Side-chain swaps in a minibinder against a Bacteroidota transcriptional regulator

The binder covered a mostly helical surface of the target, a transcriptional regulator from Bacteroidota, where nonpolar side chains and threonines lay among charged residues. The binder had 64 residues and reached this surface with two helices and the loop between them. All structures and outcomes here were computed, not measured, so every effect on binding is a prediction.

Target sequence: MEKDTTIAEEVLCKSRILAIKDTSDILCGKWKIFILGTLLVTGKMRFMELLHTIDGIGKKMLSKELHDLELNGLIHRTEIKTKPITVEYQLSKQGKTLSKLIEEMITWGSQYRKDLLNLHEKKMNTEI

Starting binder sequence: DEAEEILRKLKFAIRNLERVIDKLEKRPPNGEYSEFVRAFFLQIFKRRLRTLVKLYREYKRQQQ

Structure prediction before any mutation:
């Protein structure tokens, strides 16, 4: 039993722990998934288009979230030489790989909320 | 005049969202995302549009 644990197995385990921590750090906050999902289905968008499309986000927060996403290589910011200059945002190739993760988050979260509502109803019925 | 500026911003946001919704409804499946994901975001954008239209009507009524 103890001999089945190897240095290679421990290195792989530590690598996976770091990968999950990196994922959490990269996608943290309540806006990044909505921004990424919006760009996934819409393609290229300008800052003011994103601001008006995503309900509840302010200019300062959107700017910060876009900066973080760009630094992590999930989106591209492109300047278009128009008059005035236009800035567009779109998913990078790596950002597009999040499509299945976004779908799983929607699915899991939807089921979780249904289960939470059922548990609440069950608790109400048993506490008579 | 501040109310007029708010109305202009709301009208711009409404037009933006109408364009986004129309574009997404006309976009063919391309394998980058499932129909489930497409439908979810389309529903979110339509809900946002309804909220903006309600706000526009409220501010316009207050112009009296």
């Amino acid at each position: 039993m103890e001999k089945d644990t190897t240095i290679a197995e421990e290195v792989l385990c530590k690598s996976r722990i770091l990968a999950i921590k990196d994922t959490s750090d990269i996608l943290c906050g309540k806006w990044k998934i909505f921004i990424l999902g919006t760009l996934l289905v819409t393609g290229k968008m300008r800052f003011m288009e994103l601001l008006h499309t995503i309900d509840g986000i302010g200019k300062k927060m959107l700017s910060k979230e876009l900066h973080d996403l760009e630094l992590n290589g999930l989106i591209h910011r492109t300047e278009i030489k128009t008059k005035p200059i236009t800035v567009e945002y779109q998913l990078s190739k790596q950002g597009k790989t999040l499509s299945k993760l976004i779908e799983e988050m929607i699915t899991w979260g939807s089921q979780y909320r249904k289960d939470l509502l059922n548990l609440h109803e069950k608790k109400m019925n048993t506490e008579i | 005049d501040e109310a007029e500026e708010i109305l202009r911003k709301l009208k711009f946001a409404i037009r933006n969202l109408e364009r986004v919704i129309d574009k997404l409804e006309k976009r063919p499946p391309n394998g980058e995302y499932s129909e489930f994901v497409r439908a979810f975001f389309l529903q979110i954008f339509k809900r946002r549009l309804r909220t903006l239209v309600k706000l526009y009507r409220e501010y316009k009524r207050q112009q009296q």

Each step made one or more swaps in the parent, the best binder up to that point, and was compared with it.

In step 1, the binder bearing V20E was predicted to engage the target far less tightly than the parent. On the first helix, V20 had grazed target T42, M45 and T53. The glutamate rested against M45, and binder R27 lost its hydrogen bond to the backbone of target V41. A charge probably sat badly among these uncharged neighbors.

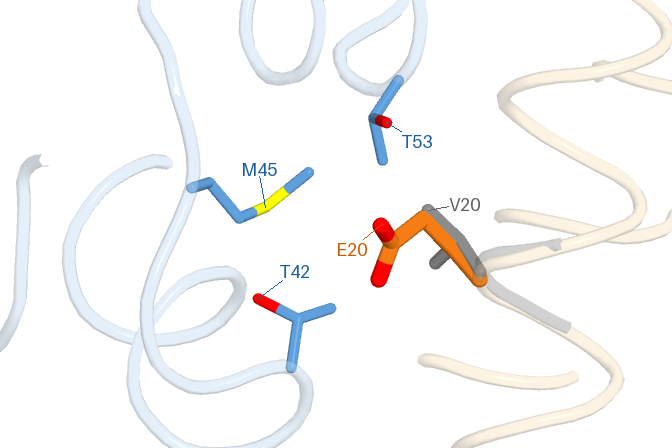
V20E beside target T42, M45 and T53, with the old side chain gray, the new one orange and target residues blue. The close-ups each come from a single predicted structure, whose polar contacts are dashed; a bond that most other predictions lack is treated as absent in the text.

In step 2, F12Y gave a predicted equivalent of the parent. Either ring on the first helix lay against target H52, which binder N16 now also touched. The added hydroxyl seemed to offer little, and F12 stayed.

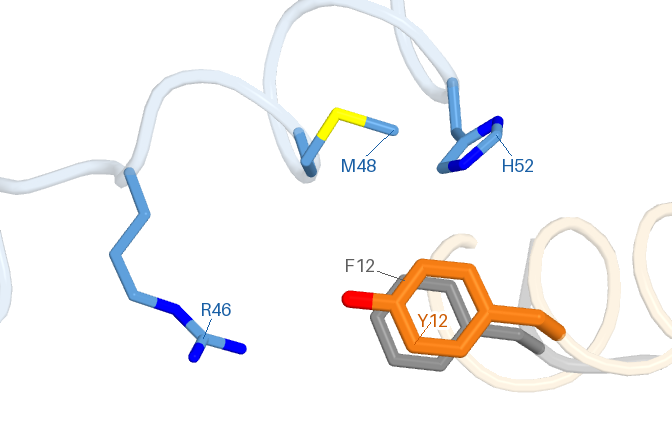
F12Y with target R46, M48 and H52.

In step 3, F45R with R48Y was strongly detrimental to predicted binding. On the second helix, F45 had covered target T38, V41, T42 and T53, while R48 had formed a salt bridge with target D55 and a hydrogen bond to the H52 backbone. The variant could not be placed reliably, so its contacts were unknown. Losing either the ring or the charge pair could have been responsible.

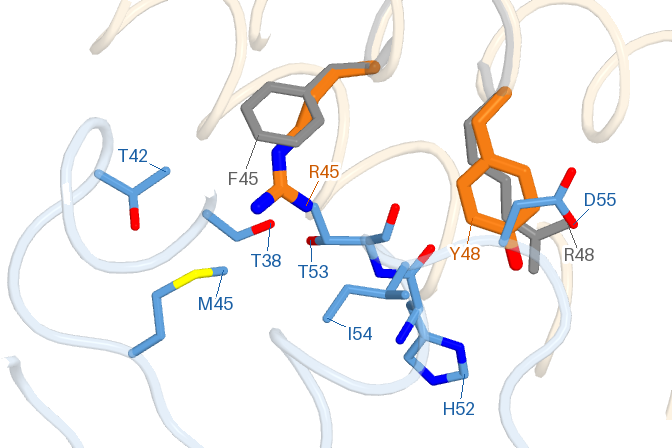
F45R and R48Y laid onto the parent's pose, near target T38, T42, H52, T53 and D55.

In step 4, the modeled variant carrying L24Y and V37F bound far less favorably than the parent. At position 24, tyrosine met target V41 as leucine had. On the second helix, V37 had leaned on target E103, and phenylalanine also reached G37, L40, V41 and I102. The wider contact may have meant crowding, though neither swap was tested alone.

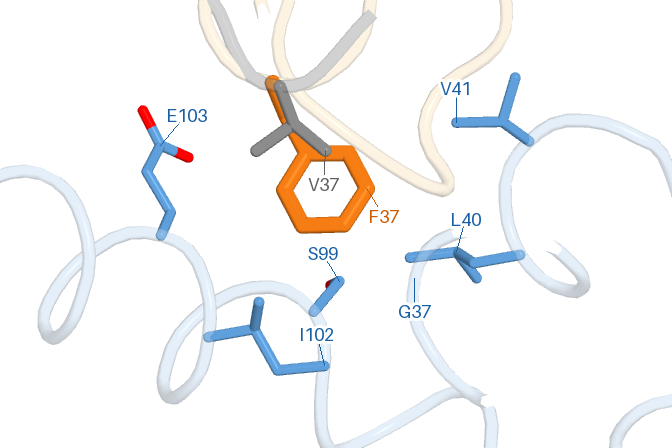
V37F among target G37, L40, V41, I102 and E103.

In step 5, the binder bearing F41T was expected to hold the target much less tightly than the parent. The second-helix F41 ring had lain across target G37, T38 and V41, and with threonine no dependable arrangement emerged. Glycine leaves room on a helix surface that a ring can fill, and threonine was probably too short to do so.

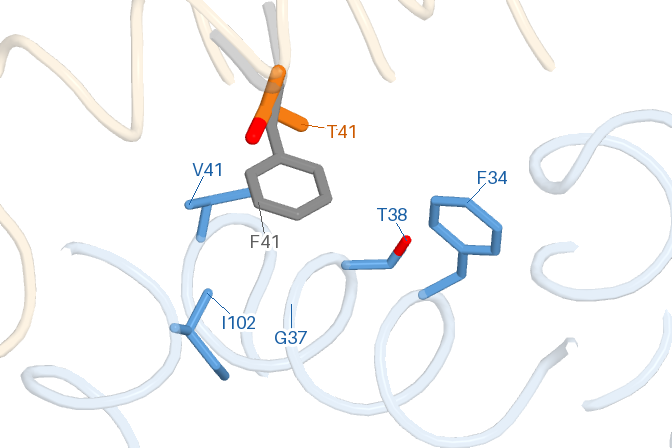
F41T with target F34, G37, T38 and V41.

In step 6, F41G made a far poorer predicted binder than the parent. It removed the side chain that had covered target G37, T38 and V41, and the binder's placement was again uncertain. Glycine can also loosen a helix, but the two results together suggested a need for nonpolar bulk here.

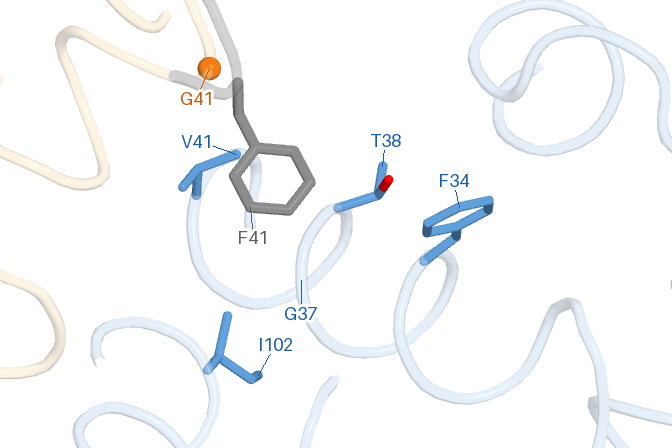
F41G with target F34, G37, T38 and V41.

In step 7, A13H was detrimental to computed binding. A13, on the first helix, had sat against target H52. Histidine kept that contact and added a hydrogen bond to it, but binder N16 lost its packing against target E49. The larger side chain may have disturbed a close fit.

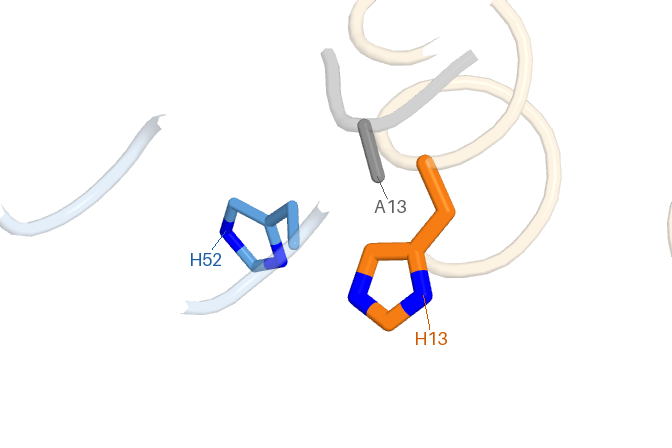
A13H next to target H52.

In step 8, the K23Q variant bound about as favorably as the parent in the models. K23, on the first helix, had only brushed target T42, and glutamine made no lasting contact. The position appeared peripheral, and the swap was not kept.

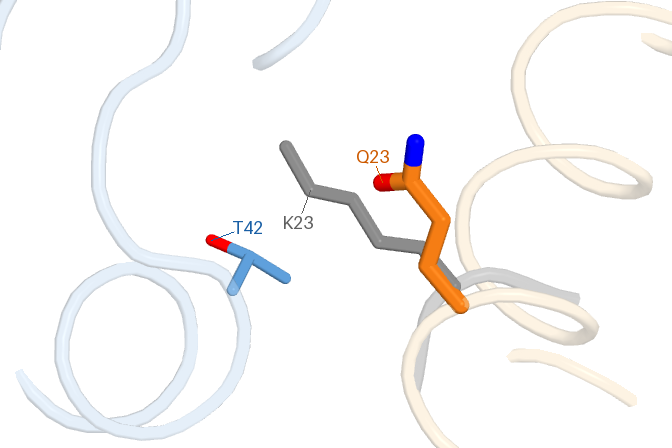
K23Q near target T42.

In step 9, the binder bearing R19G and E32K was predicted to engage the target less tightly than the parent. R19 had just reached target E49, a contact that glycine lacked. In the loop, E32 had lain against target K96 in a salt bridge, whereas lysine kept only the backbone hydrogen bond to target S99. The charge reversal and the flexible glycine in a helix were both plausible costs.

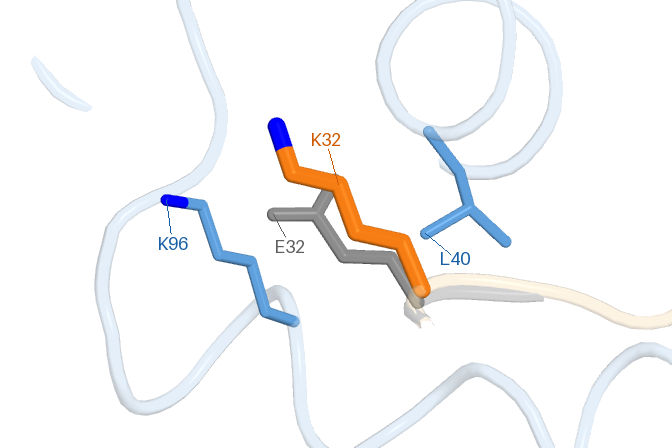
E32K with target L40 and K96.

In step 10, E32D with F36T made a better predicted binder than the parent. Aspartate retained the salt bridge to target K96 and the backbone bond to S99, without glutamate's packing against K96. On the second helix, F36 had touched target E103 and I106, and threonine touched only E103. These reduced contacts did not explain the gain, and neither swap could be credited alone. This variant became the parent.

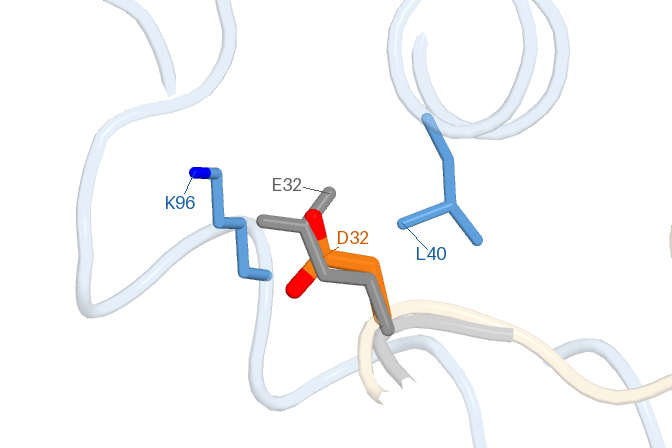
E32D with target L40 and K96.

In step 11, R27I with I44M was about neutral for predicted binding. R27, in the loop, had only skimmed target V41, T42 and G43 in this parent, and isoleucine made no consistent contact. On the second helix, methionine settled against target F34, which I44 had grazed. Any effects were small or offset each other, and the parent stayed.

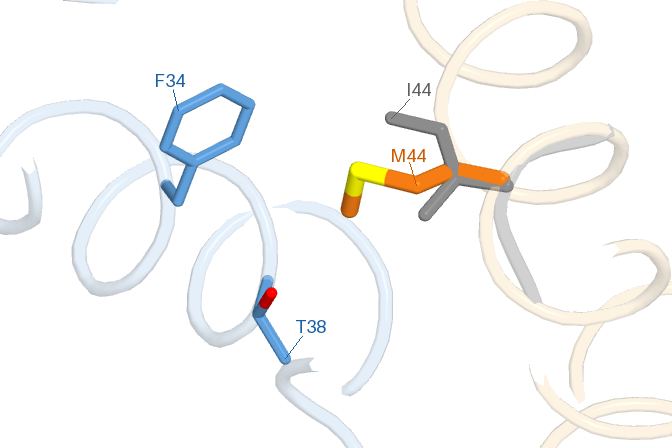
I44M with target F34 and T38.

In step 12, the modeled variant with R19H and F40I bound less favorably than the parent. Histidine lost R19's faint contact with target E49. On the second helix, isoleucine met target I106 as F40 had, and binder V37 gained contact with target I102. The broader ring may have covered this nonpolar spot better, but the swaps were not separated.

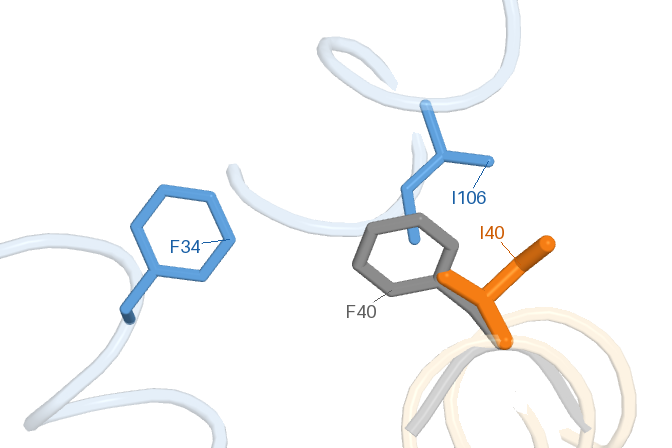
F40I with target F34 and I106.

In step 13, the binder bearing S34Y was expected to engage the target less tightly than the parent. S34, in the loop, had hydrogen-bonded to target E103, whereas tyrosine lay against S99. Binder T36 gained a hydrogen bond to E103, and binder V37 reached target I102 and I106. However, binder D32 lost its bond to S99, and binder F45 lost contact with target T42. The bulky ring probably shifted the loop and the adjoining helix.

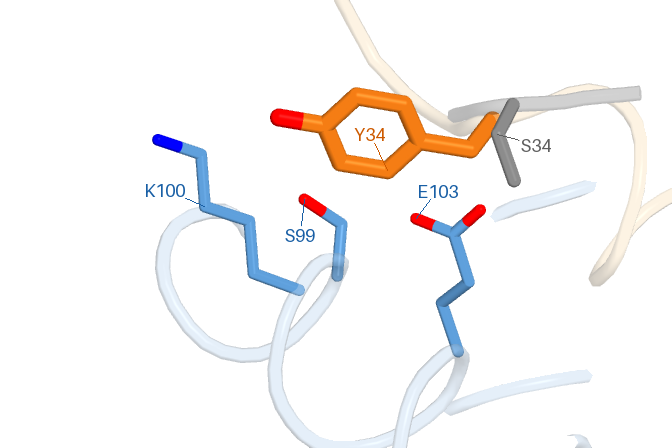
S34Y with target S99, K100 and E103.

In step 14, L17F made a poorer computed binder than the parent. On the first helix, L17 had rested on target T53, and phenylalanine reached H52 as well. Binder K23 gained a hydrogen bond to the target T42 backbone, but binder F45 left target T38 and binder R48 lost its bond to the H52 backbone. The ring seemed to unseat the second helix.

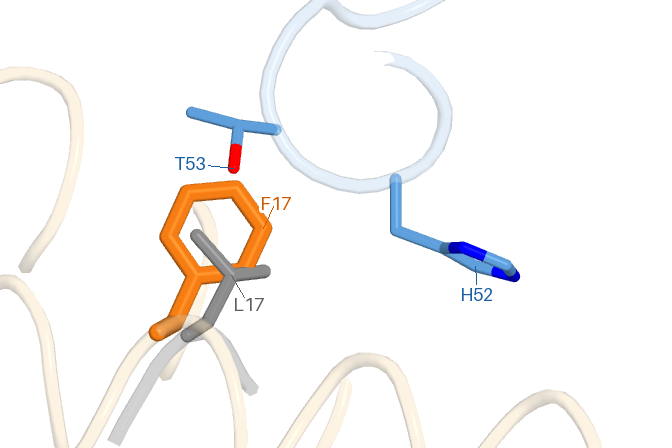
L17F with target H52 and T53.

In step 15, N16K with V37F was strongly detrimental to predicted binding. On the first helix, N16 had packed against target E49 and hydrogen-bonded to its backbone and to target T53. Lysine formed a salt bridge with E49 but came near the like charge of target R46. F37 again spread from target E103 to G37, L40, V41 and I102, while binder D32 lost its salt bridge and binder T36 its E103 contact. V37F was shared with step 4, which made crowding a suspect without isolating it.

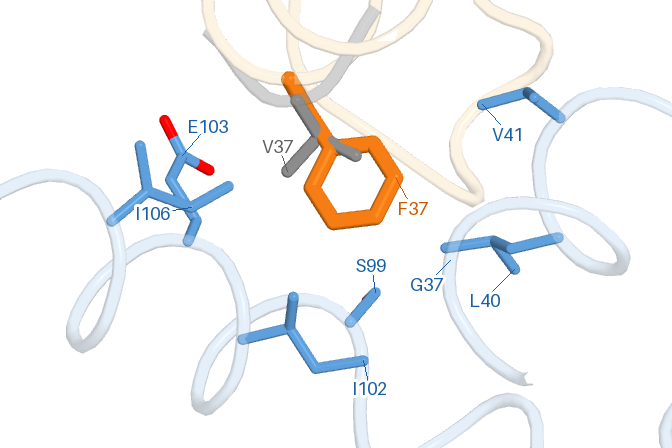
V37F among target G37, L40, V41, I102, E103 and I106.

In step 16, the V20L variant bound about as favorably as the parent in the models. Leucine sat against target T42, one of the residues valine had grazed, but binder N16 lost its bond to the target E49 backbone and binder D32 its bridge to target K96. The site apparently tolerated extra nonpolar bulk better than glutamate's charge. V20 stayed.

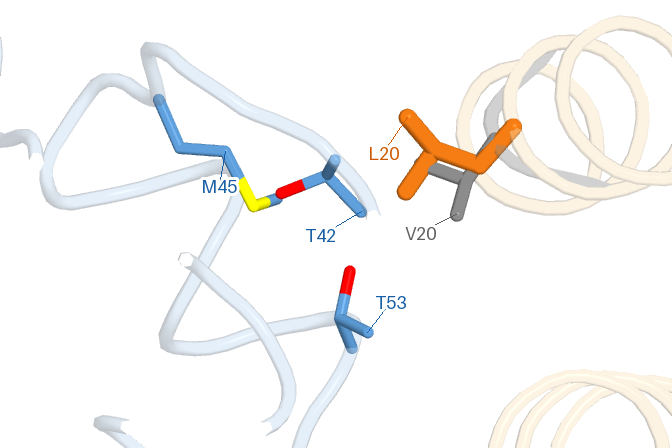
V20L with target T42, M45 and T53.

In step 17, the binder bearing F45N was predicted to engage the target less tightly than the parent. Where the ring had spanned target T38, V41, T42 and T53, asparagine only brushed T53, and binder D32 lost its salt bridge. A short polar group probably left the valine and the threonine methyl groups uncovered, a reading that also fit step 3.

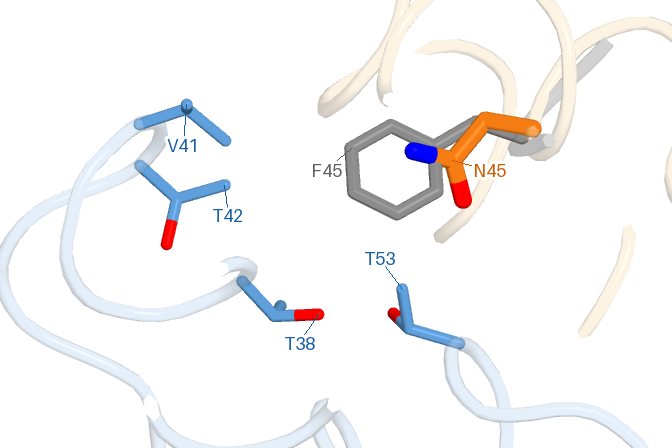
F45N with target T38, V41, T42 and T53.

In step 18, N16L made a better predicted binder than the parent. Leucine kept asparagine's packing against target E49 but gave up the hydrogen bonds to E49 and T53, and binder D32 lost its bridge to target K96. The contacts alone did not account for the gain. Leucine favors helices and is easier to shield from water than asparagine, which may have helped. This variant became the parent.

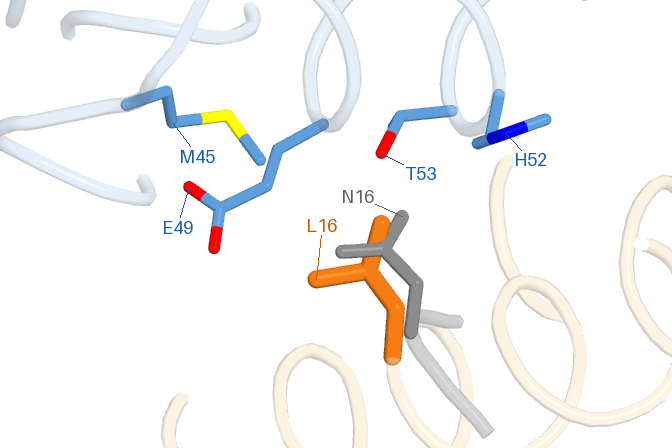
N16L with target M45, E49, H52 and T53.

In step 19, F40Y was about neutral for computed binding. In this parent, F40 touched target F34 and I106. Tyrosine kept only I106, and binder I44 also lost contact with F34, apparently at little cost. F40 stayed.

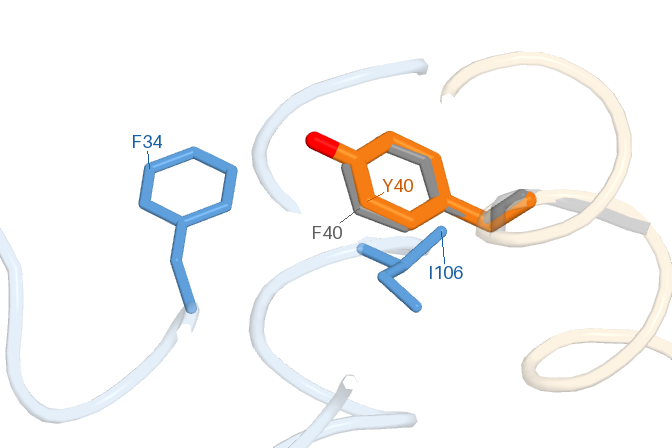
F40Y with target F34 and I106.

The best design overall carried N16L, E32D and F36T. Its interface was modeled with confidence, and it was predicted to bind better than the starting binder.

Final binder sequence: DEAEEILRKLKFAIRLLERVIDKLEKRPPNGDYSETVRAFFLQIFKRRLRTLVKLYREYKRQQQ

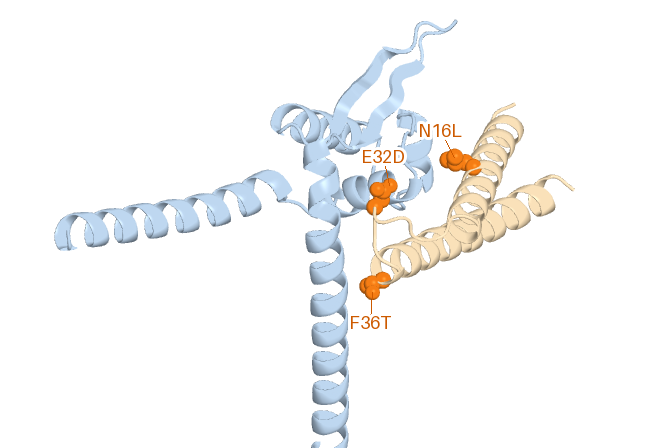
The final complex, with the target pale blue, the binder pale orange and the side chains changed from the start as orange spheres.

The predictions favored large nonpolar rings at binder positions 41 and 45, covering target G37, T38, V41, T42 and T53, and disfavored the small or polar replacements tried there. Around this core, they favored leucine at 16 against target E49, alanine at 13 against H52, leucine at 17 against T53 and serine at 34 bonded to E103. Phenylalanine and tyrosine served equally at 12 and 40, as did valine and leucine at 20. D32 and T36 were favored as a pair, although the salt bridge to target K96 was absent from the final model. Binder L24 and Y33 on target V41, and binder R48 paired with target D55, remained in the interface without being tested alone.

The changes to avoid, by these predictions, were glutamate at 20, bulkier rings at 13, 17 and 34, and probably phenylalanine at 37. Added contacts or hydrogen bonds were no guarantee of better predicted binding, especially when they came at the expense of neighboring ones.